# Side-chain preferences of a minibinder against an OST-HTH/LOTUS domain

A lysine on a loop between two strands offers a positive charge at one edge of the site studied here. The target, an OST-HTH/LOTUS domain-containing protein from Actinomycetes, possibly represented by a single domain, also presented an acidic loop and an alanine-rich helical surface.

Target sequence: MGITEKPDPRRSAAELKQDTGLVTLLRSAVDATSDEDGWAPLAAVGNIILKRRPDFDARNYGYPKLSGLIEATTLFQVDRCSVGAGKPAVVYVLDDRQRTEPGLRAGQ

Starting minibinder, 64 residues: SAANVRRFVRSALKLARLFPDLRRRLAPTIREYRRRGGRVDEALLDQFEDIMMDFFLPFWPENQ

A model of the two together, with the target as the first chain:
Amino acid sequence: MGITEKPDPRRSAAELKQDTGLVTLLRSAVDATSDEDGWAPLAAVGNIILKRRPDFDARNYGYPKLSGLIEATTLFQVDRCSVGAGKPAVVYVLDDRQRTEPGLRAGQ
Amino acid sequence: SAANVRRFVRSALKLARLFPDLRRRLAPTIREYRRRGGRVDEALLDQFEDIMMDFFLPFWPENQ
């Protein structure tokens, strides 16, 4: 669905992926905070991003939240996990390059 | 669910290695977790979550 009542200031996936500085910032933050399966809590990713770029703001890319920006890049998988009733879900992100193809390494 | 709780606690333990201030704040909670052989009841989960949410506050509720 296109623009409703006024232009959406959000950058497209193609525009985001061409921003090498942004992509490097996001990927390095996920790598720094990921577990052995490659999944990183998004809050930790955000913390690292701000330490490295104190003026970073997802709103500069047209997204009100970091999670929305990360999803919009299409470079990551996002998983939202409830840990208890009445508690906010914990959001995890995975660099899609870390995904392992089934069966490729079984014999090696 | 229990799988999500284990994942969250594992993340907290790994992040404690990365962030010294987080490690200091979690240390009593991690000691109790280890004393219990890795079992996590609701009270222990609340301790992990409260400290993690406070430490990462600018992003914690925003990312839900």

All structures and binding outcomes were estimated by computation, and none was measured. At each step, a script mutated the best binder so far, termed the running best, and the variant was compared with it.

## Asn4Tyr

Asn4, in the binder's first helix, lay against target Cys81 and Ser82 and hydrogen-bonded to the Ser82 backbone. The predicted consequence of Asn4Tyr was enhanced binding, and the variant became the running best. Tyrosine gave up the hydrogen bond but packed on target Cys81 and Val83, while binder Asp50 and Met53 gained contacts with target Lys87 and Pro88, respectively. The ring probably covered this nonpolar patch better than a small amide.

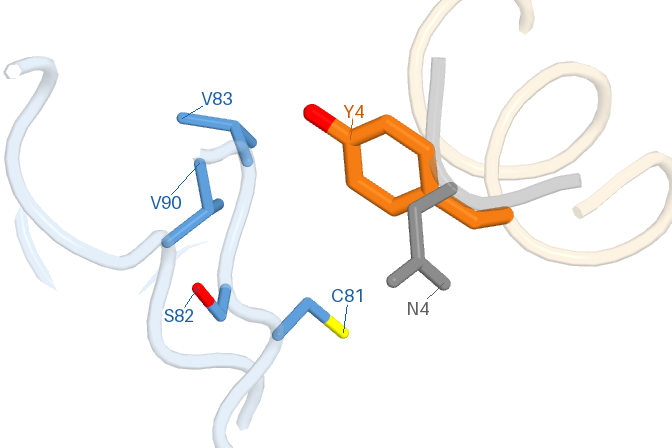
Asn4Tyr beside target Cys81, Ser82, Val83 and Val90, with the old side chain gray, the new one orange and target residues blue. Dashes in these pictures mark polar contacts in a single prediction; some don't hold up in repeat predictions, and the text doesn't count them.

## Arg10Gln/Glu49Asp

Binder Arg10 formed salt bridges with target Glu36 and Asp37, and Glu49, in the third helix, paired with target Lys87. Against the running best, Arg10Gln/Glu49Asp was predicted to be far weaker. Asp49 kept its salt bridge and added packing, whereas Gln10 made no lasting contact. Loss of the positive charge facing the acidic loop was the likelier cause, although neither mutation was tested alone.

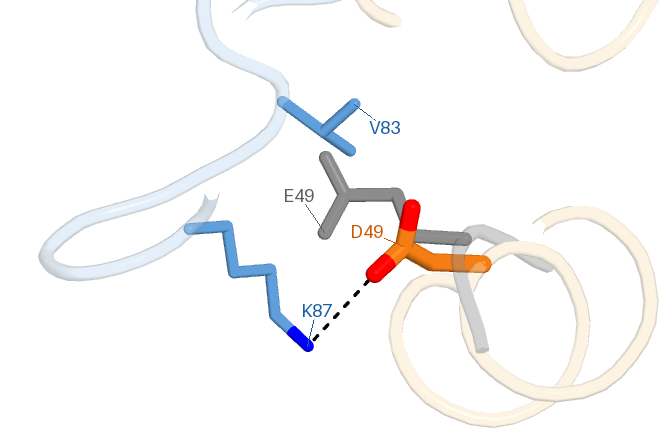
Glu49Asp with target Val83 and Lys87.

## Arg10His/Phe56Tyr

This step again replaced Arg10, together with binder Phe56, which rested on target Ala43, Ala44 and Asn47. The Arg10His/Phe56Tyr binder fell far short of the running best in the prediction, and could not be placed reliably on the target. Histidine is shorter than arginine and mostly uncharged, and tyrosine brings a hydroxyl to a largely nonpolar surface, so either could have been responsible.

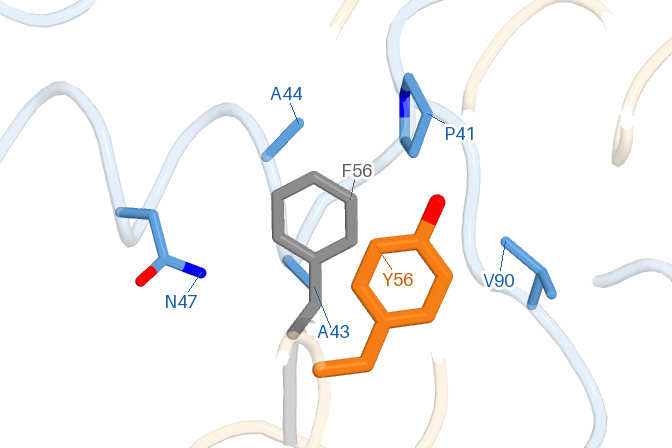
Phe56Tyr with target Pro41, Ala43, Ala44, Asn47 and Val90.

## Ser11Thr

Ser11, midway along the binder's first helix, packed against target Pro41. Ser11Thr brought a large impairment of predicted binding. Threonine touched target Pro41 and Tyr92, but binder Lys14 and Leu15 lost their contacts with target Ser34 and Thr33, respectively. The added methyl group may have wedged the helix away from the surface.

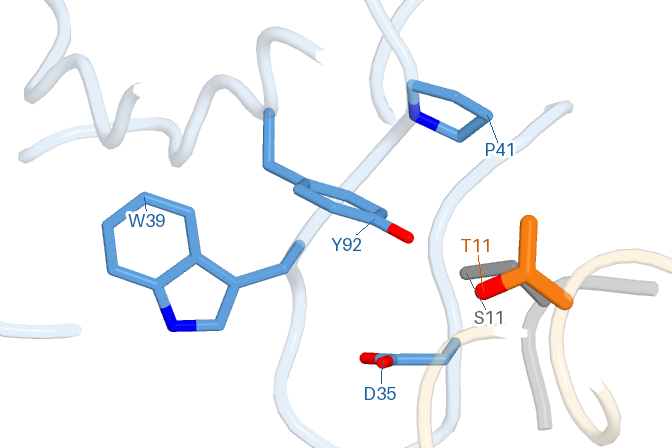
Ser11Thr with target Asp35, Trp39, Pro41 and Tyr92.

## Met53Ile/Phe59Leu

In the binder's third helix, Met53 lay on target Lys87 and Pro88, and Phe59 on target Asn47. Relative to the running best, Met53Ile/Phe59Leu was computed to be much weaker. Ile53 retained only the Pro88 contact, while Leu59 reached target Ala43 and Gly46 as well as Asn47. Losing methionine's flexible reach or phenylalanine's ring could each have contributed.

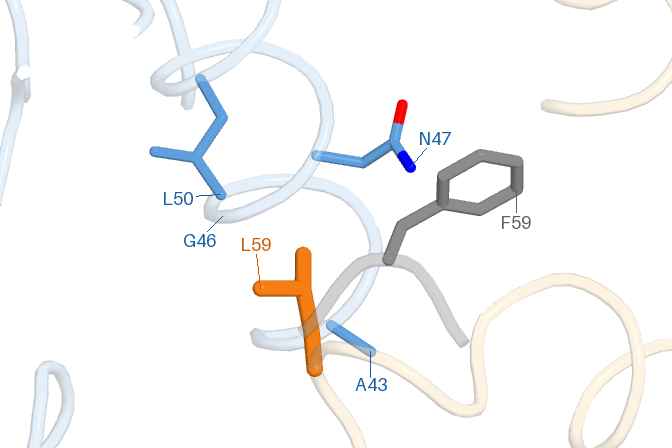
Phe59Leu with target Ala43, Gly46, Asn47 and Leu50, the old binder superposed on the new pose.

## Phe59Gln

Binder Phe59, the neighbour of target Asn47, was next mutated alone. The Phe59Gln binder was predicted to underperform the running best. Glutamine packed on target Ala43, Gly46 and Asn47 and hydrogen-bonded to the last. In this background, the new bond apparently did not compensate for the lost aromatic surface.

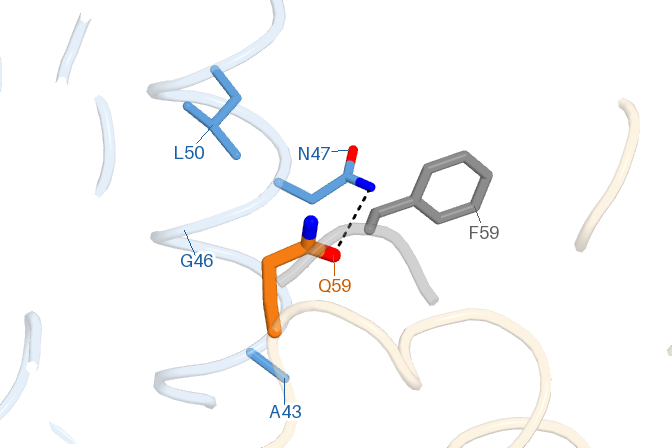
Phe59Gln with target Ala43, Gly46, Asn47 and Leu50, the old binder superposed on the new pose.

## Lys14Ile

Lys14, in the binder's first helix, donated a hydrogen bond to the backbone of target Ser34. What followed from Lys14Ile was impaired binding in the model. Isoleucine, whose side chain cannot make that bond, packed on target Asp35, and binder Leu15 lost contact with target Pro41. These losses seemed to outweigh the new packing in this particular binder.

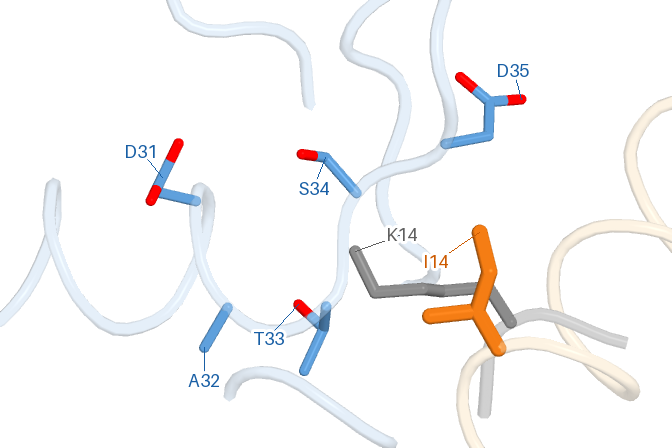
Lys14Ile beside target residues Asp31 to Asp35.

## Asp46Ile/Trp60Gln

Binder Asp46 formed a salt bridge with target Lys87, while Trp60, just past the third helix, only grazed target Ala43. Compared with the running best, Asp46Ile/Trp60Gln was expected to bind more weakly. Ile46 had no persistent partner, and Gln60 remained marginal. The lost charge pair was a plausible cause, though the tryptophan's share could not be separated.

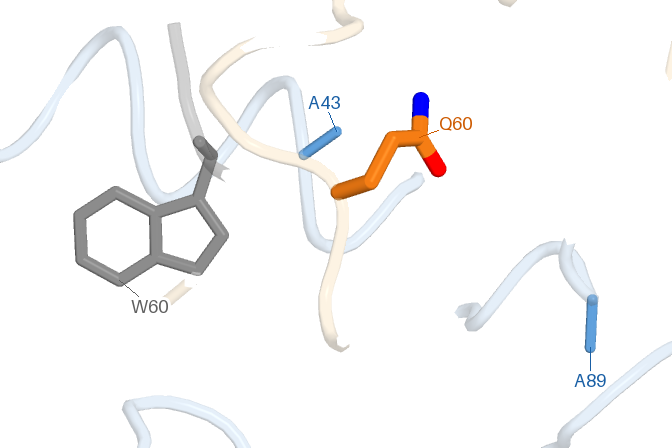
Trp60Gln with target Ala43 and Ala89, the old binder superposed on the new pose.

## Leu18Gln/Arg25Pro

Binder Leu18 packed on target Thr33, whereas Arg25, in the second helix, had no stable contact with the target. The Leu18Gln/Arg25Pro binder trailed the running best in predicted binding. Gln18 hydrogen-bonded to the backbone of target Ala32, Pro25 stayed off the interface, and binder Leu15 left target Pro41. Reduced nonpolar packing or a proline-distorted helix could explain the result.

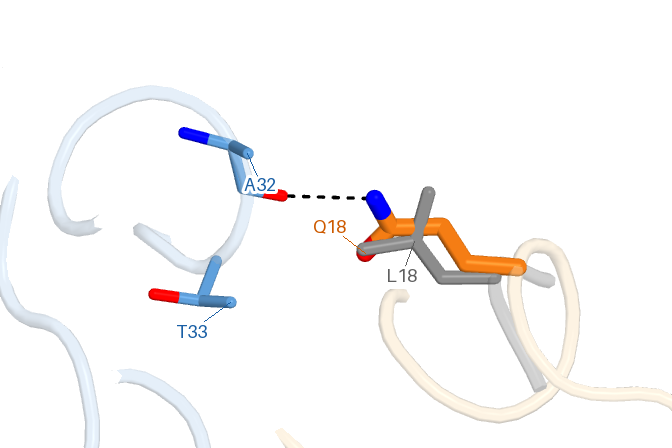
Leu18Gln with target Ala32 and Thr33.

## Met52Phe

Met52, in the binder's third helix, did not consistently touch the target. With Met52Phe, predicted binding was severely impaired. The ring reached target Pro41, so the contacts alone did not explain the loss. It may have crowded the space between the binder's helices and the target.

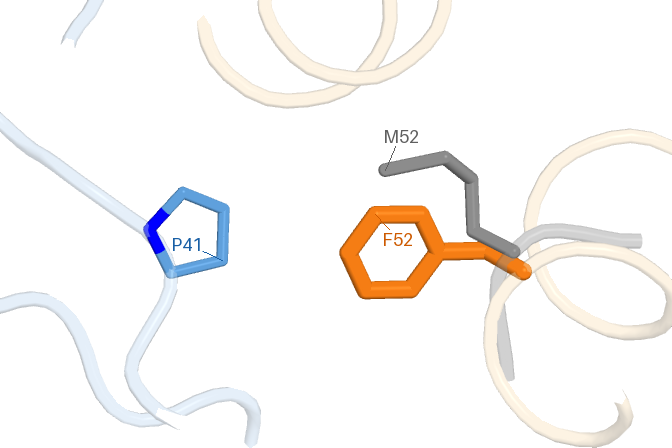
Met52Phe with target Pro41.

## Arg7Gln/Ser11Asp

Binder Arg7 lay across target Trp39 and Tyr92 and formed a salt bridge with target Asp79, while Ser11 sat on target Pro41. Set against the running best, Arg7Gln/Ser11Asp was predicted to be far weaker, and no dependable complex emerged. Removing a positive charge and adding a negative one near several target carboxylates was probably unfavorable, as crowding at position 11 may also have been.

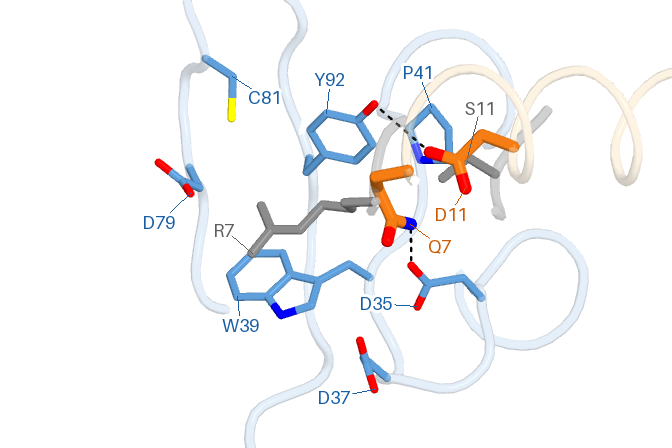
Arg7Gln and Ser11Asp with target Asp35, Asp37, Trp39, Pro41, Asp79, Cys81 and Tyr92.

## Leu18Phe

Binder Leu18, in contact with target Thr33, was here the only residue changed. The Leu18Phe binder was computed to underperform the running best by a wide margin. Phenylalanine packed on target Ala32 instead. Since the glutamine had also traded Thr33 for Ala32, leucine's shape, beyond its hydrophobicity, may have suited this spot.

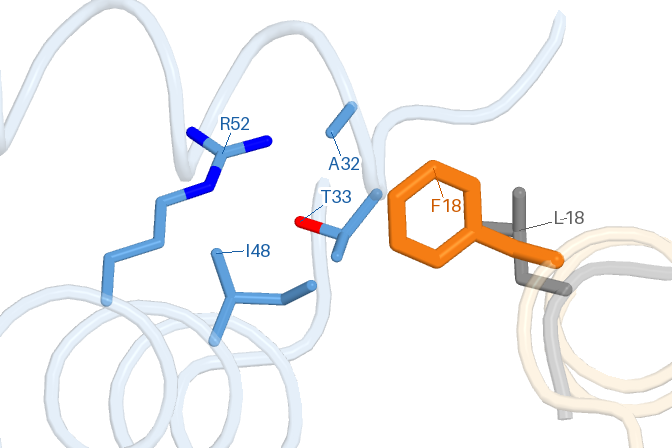
Leu18Phe with target Ala32, Thr33, Ile48 and Arg52.

## Glu49Leu/Phe59Gln

Binder Glu49 was paired with target Lys87, and Phe59 rested on target Asn47. The modelled effect of Glu49Leu/Phe59Gln was enhanced binding, and both mutations were carried forward. Leu49 packed on Lys87, and Gln59 again hydrogen-bonded to Asn47. Binder Tyr4 exchanged target Val83 for Ser82 and gained a hydrogen bond to target Asp79, while binder Ser1 formed a backbone hydrogen bond with Ser82. Salt bridges from binder Arg10 to target Glu36 and from binder Asp50 to Lys87 disappeared.

Because Phe59Gln alone had been unfavorable, Glu49Leu made the difference, at least alongside Gln59. Leucine probably suited the lysine's aliphatic stem, leaving binder Asp46 to meet its charge.

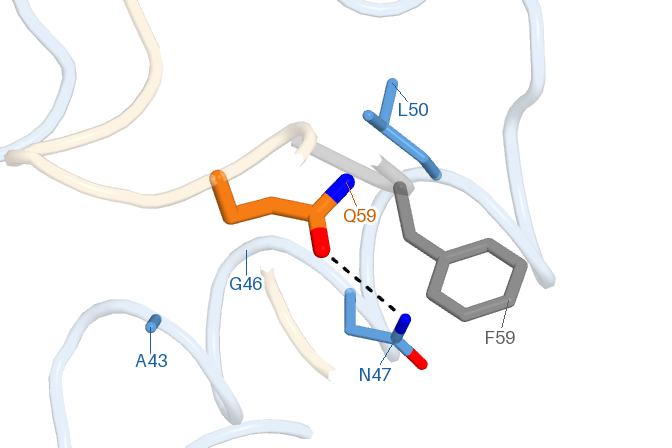
Phe59Gln with target Ala43, Gly46, Asn47 and Leu50, the old binder superposed on the new pose.

## Ser11Thr in the Leu49/Gln59 background

Binder Ser11 now packed on target Pro41 and Tyr92 and hydrogen-bonded to the latter. Against the new running best, Ser11Thr was predicted to be much weaker. Threonine preserved these contacts, yet the binder lost those of Tyr4 with target Asp79 (its hydrogen bond), Arg7 with target Trp39, and Leu15 with target Thr33. Losses on both sides of position 11 again suggested too little room for a methyl group.

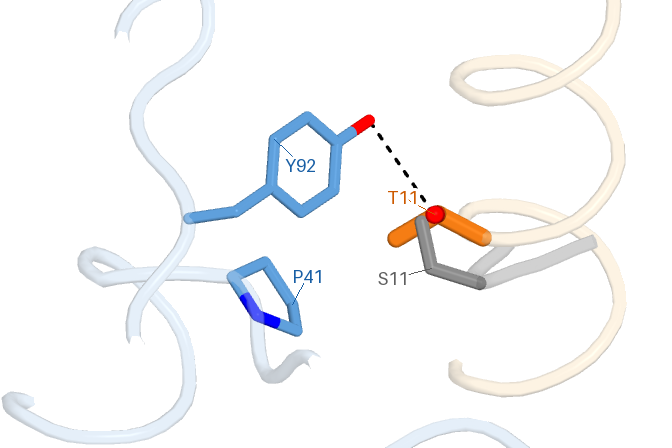
Ser11Thr with target Pro41 and Tyr92.

## Ser11Thr/Gln59Glu

Binder Ser11 and Gln59 hydrogen-bonded to target Tyr92 and Asn47, respectively. The Ser11Thr/Gln59Glu binder lagged far behind the running best in predicted binding. The same first-helix contacts were lost, and Glu59 kept target Ala43 and Gly46 but not Asn47. Threonine alone had sufficed for a large decline, so the cost of glutamate remained uncertain.

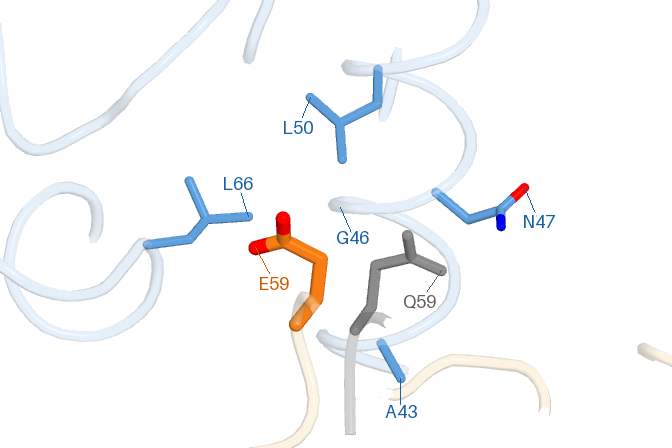
Gln59Glu with target Ala43, Gly46, Asn47, Leu50 and Leu66.

## Lys14Leu/Glu62Leu

Binder Lys14 bonded to the backbone of target Ser34, while Glu62, in the binder's tail, touched target Leu42 and Lys65 and hydrogen-bonded to target Ser67. Lys14Leu/Glu62Leu had essentially no net effect on predicted binding and was not retained. Leu14 only brushed target Thr33, Ser34 and Asp35, and Leu62 lost steady contact. Both polar interactions thus appeared dispensable here, unless opposing effects cancelled.

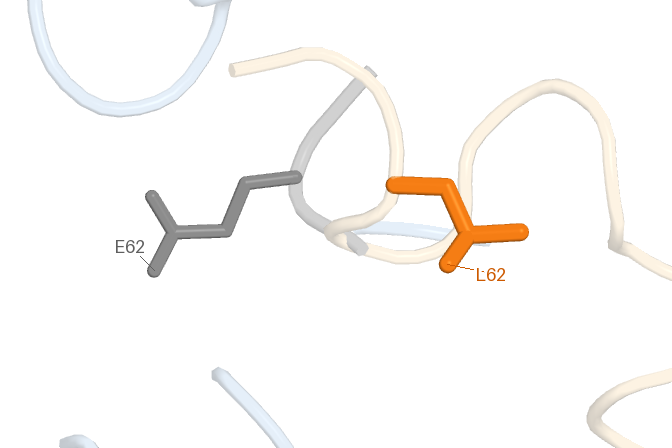
Glu62Leu, the old binder superposed on the new pose, with no target residue near enough to be drawn.

## Lys14Ile/Leu57Ala

Binder Lys14 still bonded to target Ser34, and Leu57, in the third helix, made no sustained target contact. Relative to the running best, Lys14Ile/Leu57Ala was predicted to be stronger, and it took over that role. Ile14 packed on target Asp35, and Ala57 remained off the interface. Binder Arg10 regained its salt bridge with target Glu36, and Leu49 reached target Pro88. Lys14Ile had been unfavorable earlier, so the gain may have depended on Ala57 letting the helices settle, or on the intervening mutations.

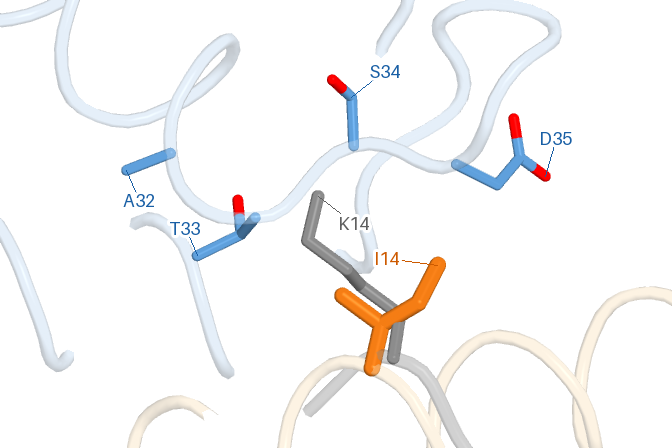
Lys14Ile with target Ala32, Thr33, Ser34 and Asp35.

## Tyr4Trp/Phe56Ile

Binder Tyr4 packed on target Asp79, Cys81 and Ser82 and hydrogen-bonded to Asp79, while Phe56 covered target Ala43, Ala44 and Asn47. The Tyr4Trp/Phe56Ile binder was predicted to underperform the running best substantially. The pose shifted: Trp4 lay on target Cys81 and Val83 without the hydrogen bond, Ile56 kept only Ala43, and binder Ser1, Val5 and Leu15 lost contacts. New packing by binder Leu49 and Trp60 evidently did not compensate, but neither mutation could be singled out.

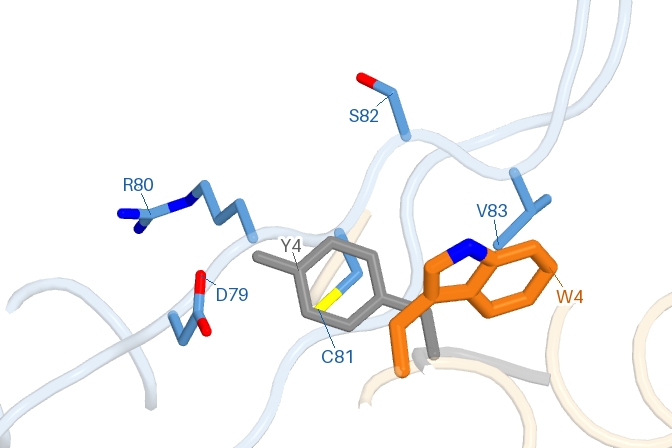
Tyr4Trp beside target residues Asp79 to Val83.

## The resulting design

The best design overall carried Asn4Tyr/Lys14Ile/Glu49Leu/Leu57Ala/Phe59Gln. It had a confidently modelled interface and was predicted to bind far better than the starting minibinder.

Final sequence: SAAYVRRFVRSALILARLFPDLRRRLAPTIREYRRRGGRVDEALLDQFLDIMMDFFAPQWPENQ

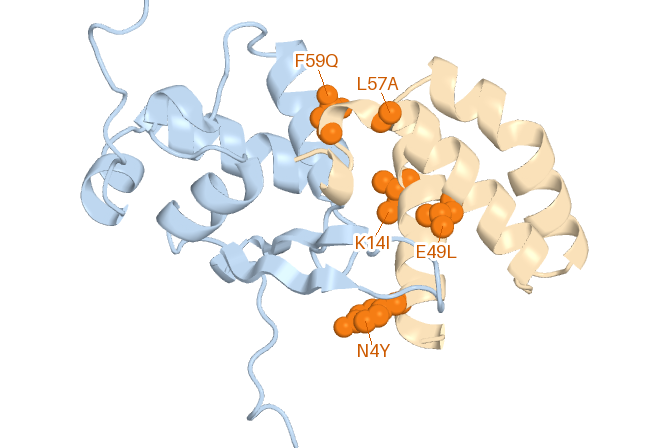
The final complex, with the target pale blue, the binder pale orange and side chains that differ from the start as orange spheres.

## What the target wanted from a binder

Along the binder's first helix, the predictions favored tyrosine at position 4 against target Asp79, Cys81 and Ser82, a small serine at 11 against target Pro41 and Tyr92, and leucine at 18 near target Thr33. Arginines at 7 and 10 complemented target Asp79 and Glu36, although they were only replaced alongside other residues. Binder Val5, Phe8, Leu15 and Phe19 supplied nonpolar packing but were never varied.

Along the third helix, the favored arrangement met target Lys87 with both charge and nonpolar surface, through acidic residues at 42 and 46 and leucines at 45 and 49. Binder Met53 covered target Pro88, and Phe56 covered target Ala43 and Ala44. Gln59 and Ile14 were favored only in combination with other mutations.

The predictions argued most directly against threonine at 11 and phenylalanine at 18 or 52, and more tentatively against removing the arginines or altering Phe56. A new contact was not sufficient in itself, particularly when it came at the expense of contacts along the first helix.